Student: Which surface of the target does this nanobody cover? The target is a helix-turn-helix transcriptional regulator from Rhizobium meliloti.

Target sequence: MNQQDCIERLRMRPAPRTFGHYDHNYQTISERQKEIIWLLSTGKEHQDIAEMLGICLMTVTRHLQRAKNATGCPTTTALIAHCLRRGIIQ

Starting nanobody: QVQLQESGGGLVQPGGSLRLSCAASGDISRILLLGWYRQSPGKQRELVATIDRDGNTFHVYSVKGRFTISRENAKNAWYLQMNSLKPEDTGVYYCHAGLRRGAGSWGQGTQVTVSS

Tutor: It covers a mostly helical patch, where the target's hydrophobic W38, L39 and M52 lie among polar E31, K34, E35, T42 and E51, with K44 in a loop. Both chains are numbered sequentially, without an antibody scheme. The structures and binding effects here are plausible, but all are predicted rather than measured.

Student: What do D54->E in CDR2 and G98->D in CDR3 do together?

Tutor: They are predicted to destabilize the complex severely. Binder D54 has no steady contact and G98 only grazes target M52; the variant has no reliable placement. A carboxylate beside methionine could be costly, but the substitutions aren't separated. The starting design remains the current lead.

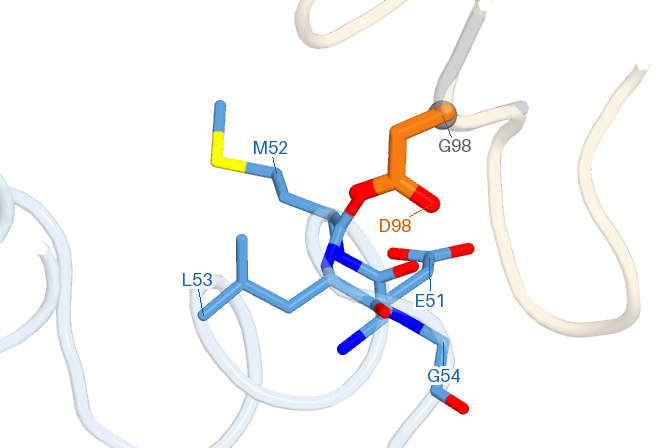
G98->D overlaid on the earlier pose near target E51, M52, L53 and G54, with the old side chain gray, the new orange and target residues blue. Throughout, dashed lines are the polar contacts of just the one model drawn; the description keeps to bonds found in a majority of the models.

Student: What about L32->G in CDR1?

Tutor: It underperforms badly in silico. The leucine rests against target M52, and with glycine the docking becomes uncertain, probably because that hydrophobic contact is gone.

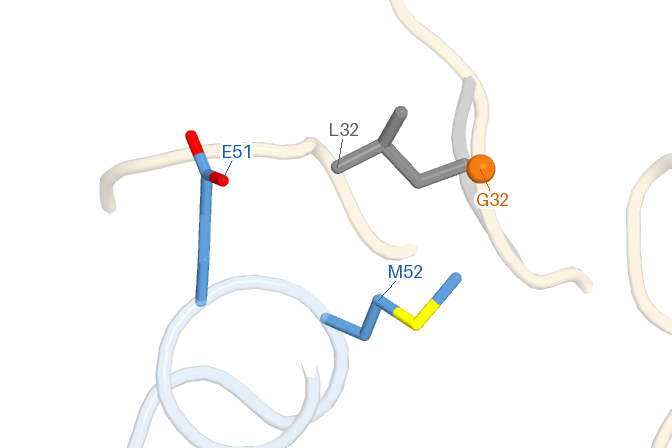
L32->G overlaid on the earlier pose, beside target E51 and M52.

Student: And N56->S in CDR2?

Tutor: That is predicted to destabilize the complex. Asparagine lies against target W38 and T42, whereas serine hydrogen-bonds to W38 and loses T42. The new bond apparently doesn't repay the lost packing.

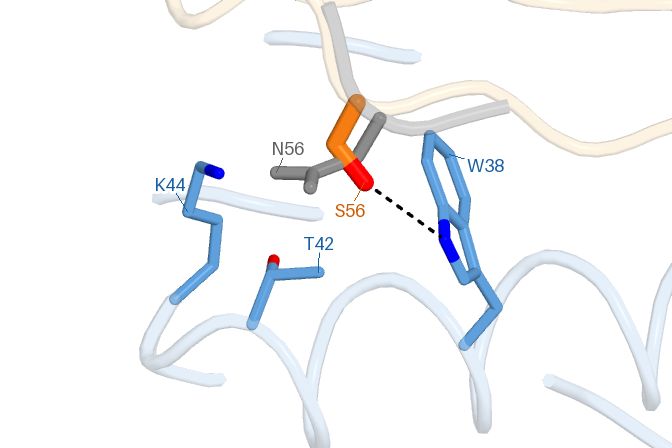
N56->S with target W38, T42 and K44.

Student: How does L33->F in CDR1 fare?

Tutor: It underperforms by a wide margin in silico. Leucine nestles among target W38, L39 and M52, while the phenylalanine design can't be placed with confidence. The ring may not fit that space.

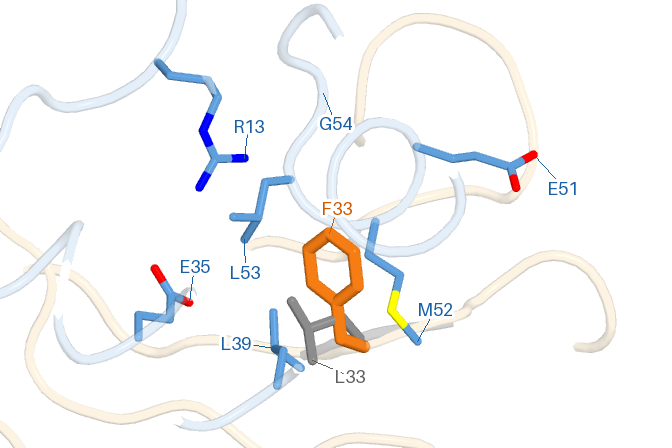
L33->F overlaid on the earlier pose, near target E35, L39, M52 and L53.

Student: What happens with R101->H in CDR3?

Tutor: Predicted stability is about unchanged. Both residues make a backbone hydrogen bond to target E51, which may explain the tolerance, although binder Y61 loses its backbone bond to target E31. The current lead keeps arginine.

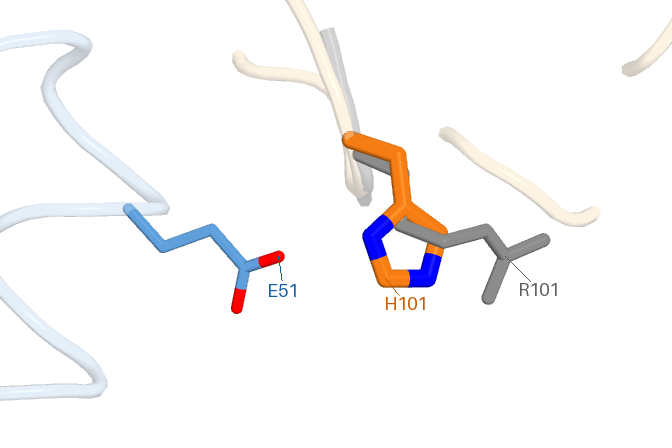
R101->H beside target E51.

Student: And D52->I in CDR2?

Tutor: It is predicted to stabilize the complex greatly. Aspartate forms a salt bridge with target K44; isoleucine instead presses against target W38 and T42, while binder L33 loses contact with W38. Covering the tryptophan seems worth more here than the charge pair. This design becomes the current lead.

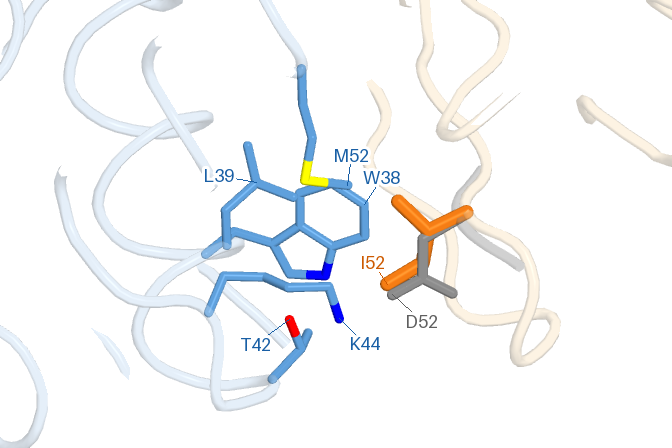
D52->I among target W38, L39, T42, K44 and M52.

Student: What does L32->V do?

Tutor: It underperforms sharply in silico. In the current lead, leucine touches target E51 and M52. Valine reaches only M52, and binder R101 loses its backbone bond to E51. As with glycine, the side chain looks too short.

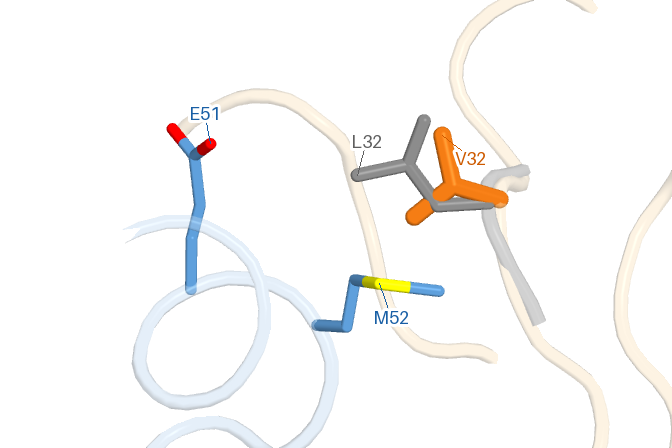
L32->V beside target E51 and M52.

Student: How about I52->L?

Tutor: A large destabilization of the complex is predicted. Isoleucine's fit against target W38 and T42 gives way to an uncertain binding mode. The two are isomers, so shape, perhaps branching close to the backbone, seems to matter beyond hydrophobicity.

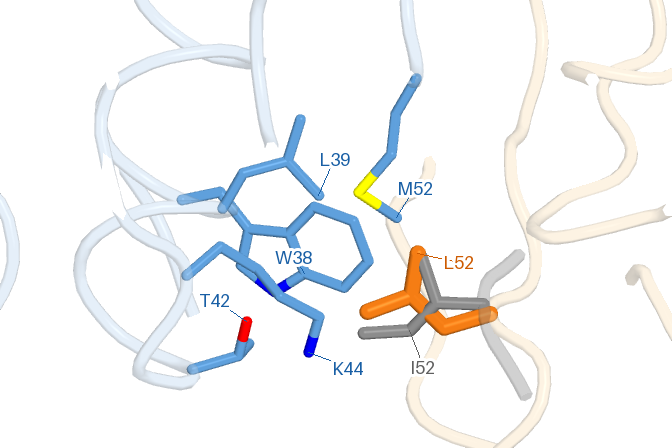
I52->L among target W38, L39, T42, K44 and M52.

Student: And L33->V?

Tutor: In silico, it underperforms heavily. Leucine now sits against target M52 and L53, and valine yields no dependable model of the complex. With larger phenylalanine also disfavored, this spot appears sized for leucine.

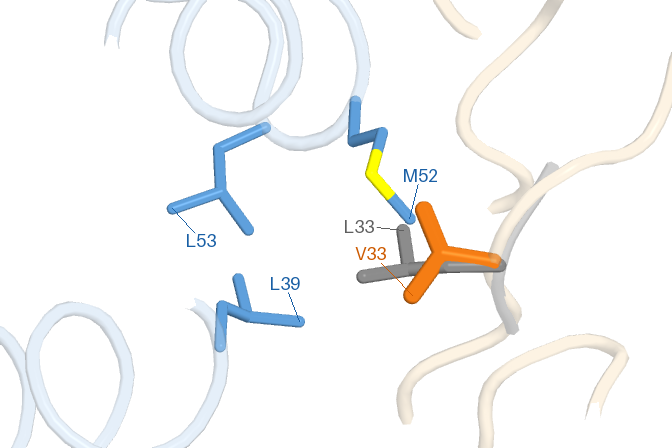
L33->V overlaid on the earlier pose, near target L39, M52 and L53.

Student: What comes of G104->S in CDR3?

Tutor: It outperforms the current lead in silico and replaces it. Neither residue touches the target steadily, though binder I52 gains contact with target L39. Serine might restrict the loop's flexibility, but the local contacts don't explain the gain.

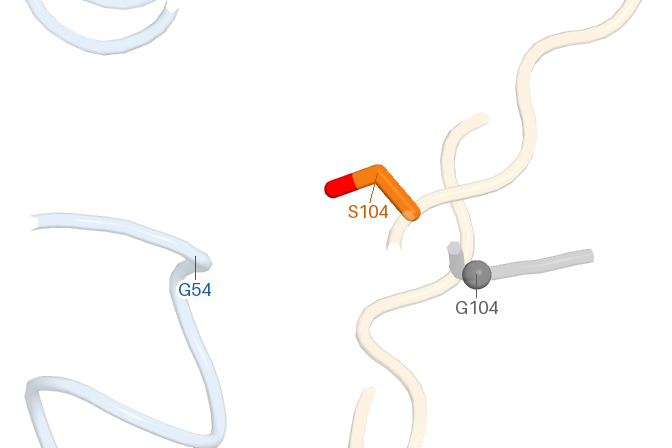
G104->S with target G54.

Student: What about F58->Y in CDR2 with L99->V in CDR3?

Tutor: The pair is predicted to destabilize the complex strongly. Tyrosine keeps phenylalanine's contacts with target K34, E35 and W38 and adds a hydrogen bond to E31, while binder K64 gains one to target Q90. Either residue at binder position 99 only brushes target E51. However, binder I52 loses target L39, and binder N56 loses W38 and T42. That lost packing may outweigh the new bonds, though this design can't assign blame.

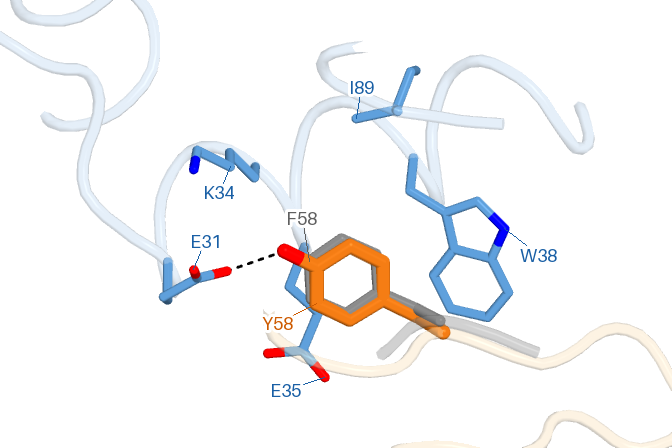
F58->Y with target E31, K34, E35, W38 and I89.

Student: And R53->A with D54->E, both in CDR2?

Tutor: Together they are predicted to stabilize the complex. Binder position 53 makes no steady contact before or after, but the longer glutamate at 54 forms a salt bridge with target K44 that aspartate didn't. Binder I52 loses target L39. The bridge and the removal of a nearby positive charge could each help. Both substitutions join the current lead.

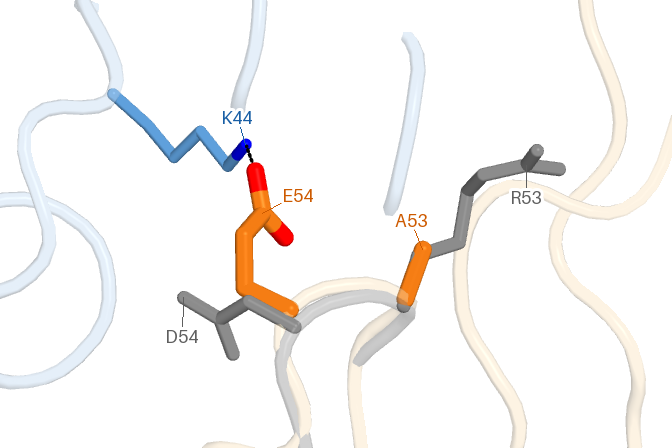
R53->A and D54->E with target K44.

Student: How does F58->L do?

Tutor: It falls far behind, underperforming in silico. Phenylalanine spreads across target K34, E35 and W38, and with leucine no convincing arrangement emerges. A flat ring probably covers the tryptophan and neighboring side-chain stems better.

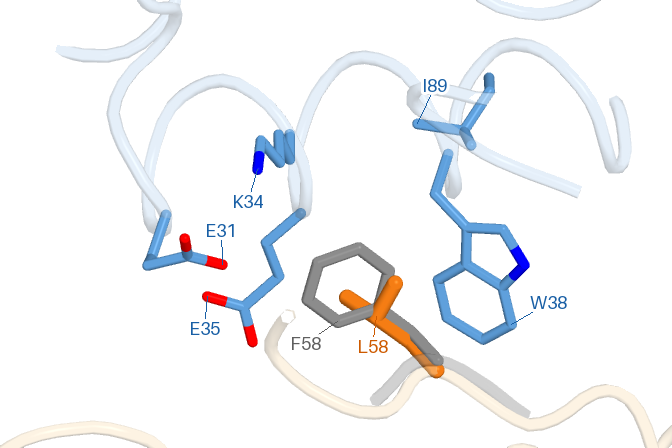
F58->L with target E31, K34, E35, W38 and I89.

Student: What about N56->A with G102->A in CDR3?

Tutor: They perform about level with the current lead in silico and aren't kept. Alanine at 56 retains target W38 but loses T42, and alanine at 102 gives up glycine's faint contact with target E51 and G54. Binder H96 gains contact with target L53, which might compensate.

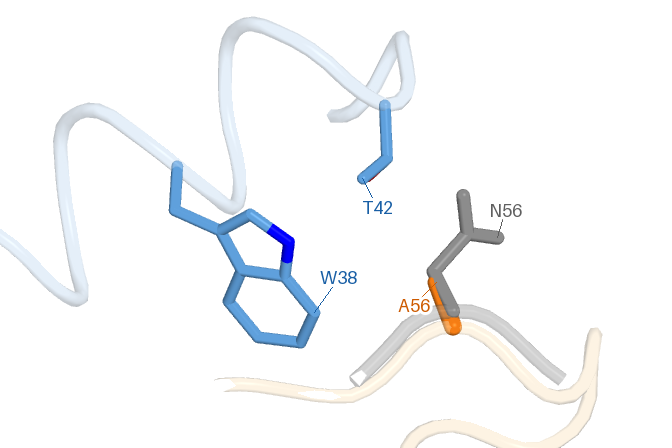
N56->A with target W38 and T42.

Student: And L32->R with R101->S?

Tutor: This design is predicted to destabilize the complex drastically. Binder L32 lies against target E51 and M52, and R101 makes its backbone bond to E51; afterward, the binder's position is unresolved. The earlier substitutions at 32 make losing leucine a suspect, but serine may contribute.

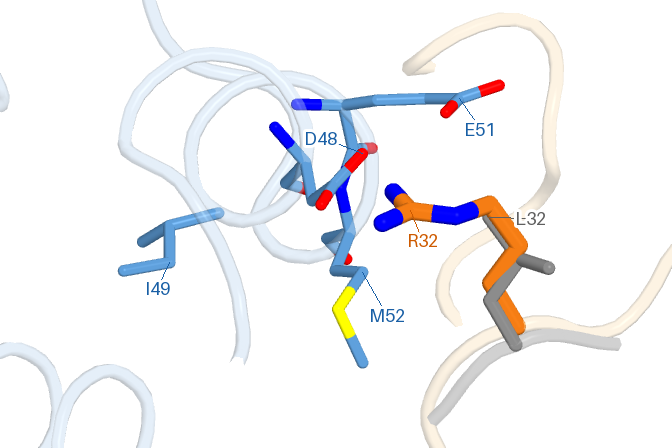
L32->R overlaid on the earlier pose, near target D48, I49, E51 and M52.

Student: What do G98->D and G102->L do together?

Tutor: They underperform severely in silico. Binder G98 skims target M52, G102 skims target E51 and G54, and the variant has no trustworthy pose. CDR3 may lack room for these side chains. Both designs containing G98->D fare poorly, but neither isolates it.

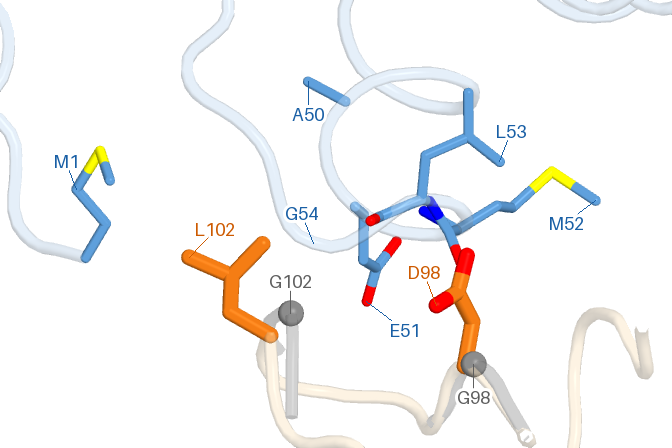
G98->D and G102->L overlaid on the earlier pose, near target A50, E51, M52, L53 and G54.

Student: How about L99->Y?

Tutor: It underperforms in silico. Leucine just grazes target E51, and tyrosine grazes E51 and M52. Binder H96 gains target L53, but binder L32 loses target E51 and binder I52 loses target M52. The ring may disturb neighboring packing while adding little itself.

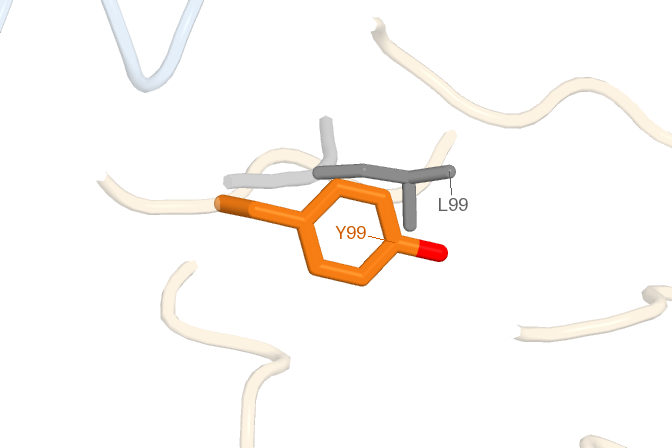
L99->Y, with no target residue close enough to be drawn.

Student: And T57->L in CDR2 with R101->E?

Tutor: The pair is predicted to destabilize the complex greatly. Binder T57 and R101 make backbone hydrogen bonds to target W38 and E51, respectively, and the variant can't be docked reliably. Glutamate might repel E51, or leucine might distort CDR2; their effects aren't separable.

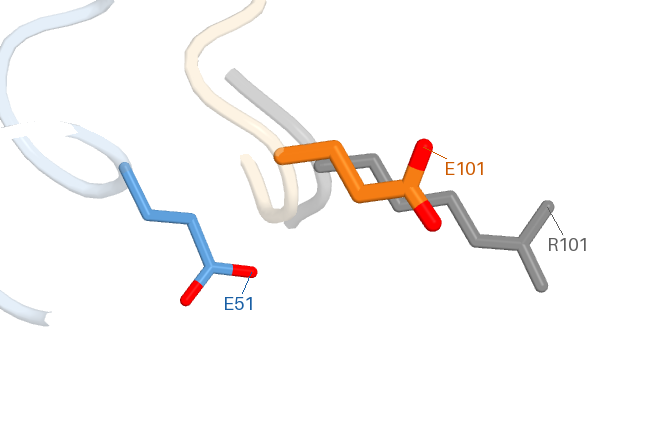
R101->E overlaid on the earlier pose, beside target E51.

Student: What does F58->Y do alone?

Tutor: It underperforms the current lead by far in silico. Tyrosine again retains target K34, E35 and W38 and hydrogen-bonds to E31, so the contacts don't explain the drop. Partly burying a hydroxyl may cost more than the bond returns.

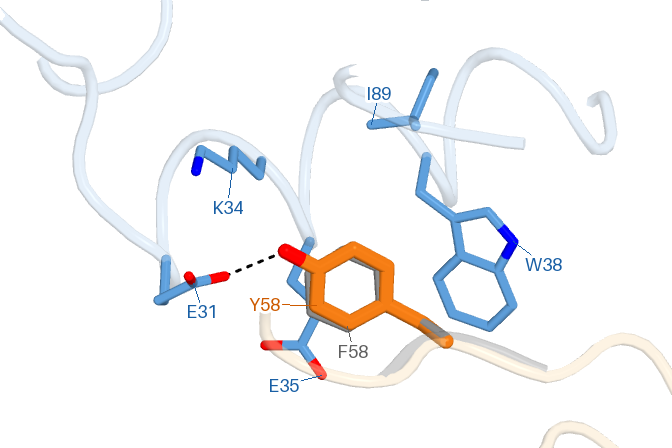
F58->Y beside target E31, K34, E35, W38 and I89.

Student: Which design is best overall?

Tutor: The one carrying D52->I, R53->A, D54->E and G104->S. It far outperforms the start in silico, and its interface is modelled with confidence.

Final nanobody: QVQLQESGGGLVQPGGSLRLSCAASGDISRILLLGWYRQSPGKQRELVATIIAEGNTFHVYSVKGRFTISRENAKNAWYLQMNSLKPEDTGVYYCHAGLRRGASSWGQGTQVTVSS

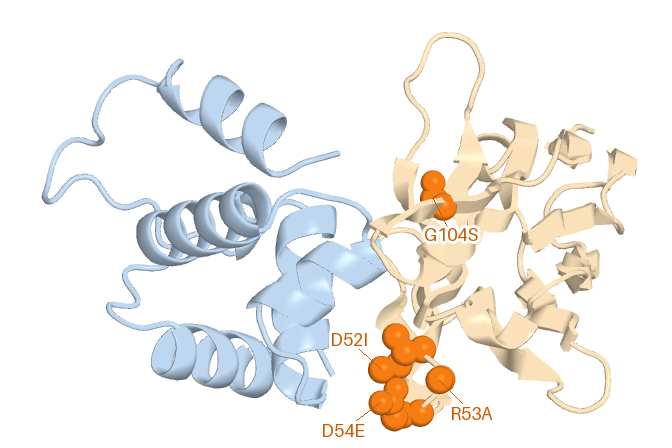
The whole final complex, with the target pale blue, the binder pale orange and side chains differing from the start as orange spheres.

Student: So what does this target want from a binder?

Tutor: The predictions favor closely fitted hydrophobic side chains around target W38 and M52. On the binder, that means leucine at 32 against E51 and M52, leucine at 33 against L39, M52 and L53, isoleucine at 52 against W38, T42 and M52, and phenylalanine at 58 across K34, E35 and W38.

Around that core, they favor binder N56 against target W38 and T42, serine at 104, and glutamate at 54 reaching target K44, with alanine beside it. Binder T57, Y61 and R101 supply backbone hydrogen bonds to target W38, E31 and E51, and T50 bonds to target E35.

They disfavor shortening binder L32, resizing L33, putting leucine at 52, swapping F58 for leucine or tyrosine, placing tyrosine at 99 and, less certainly, adding acidic residues to CDR3. An extra hydrogen bond alone is no reason to expect tighter binding on this surface.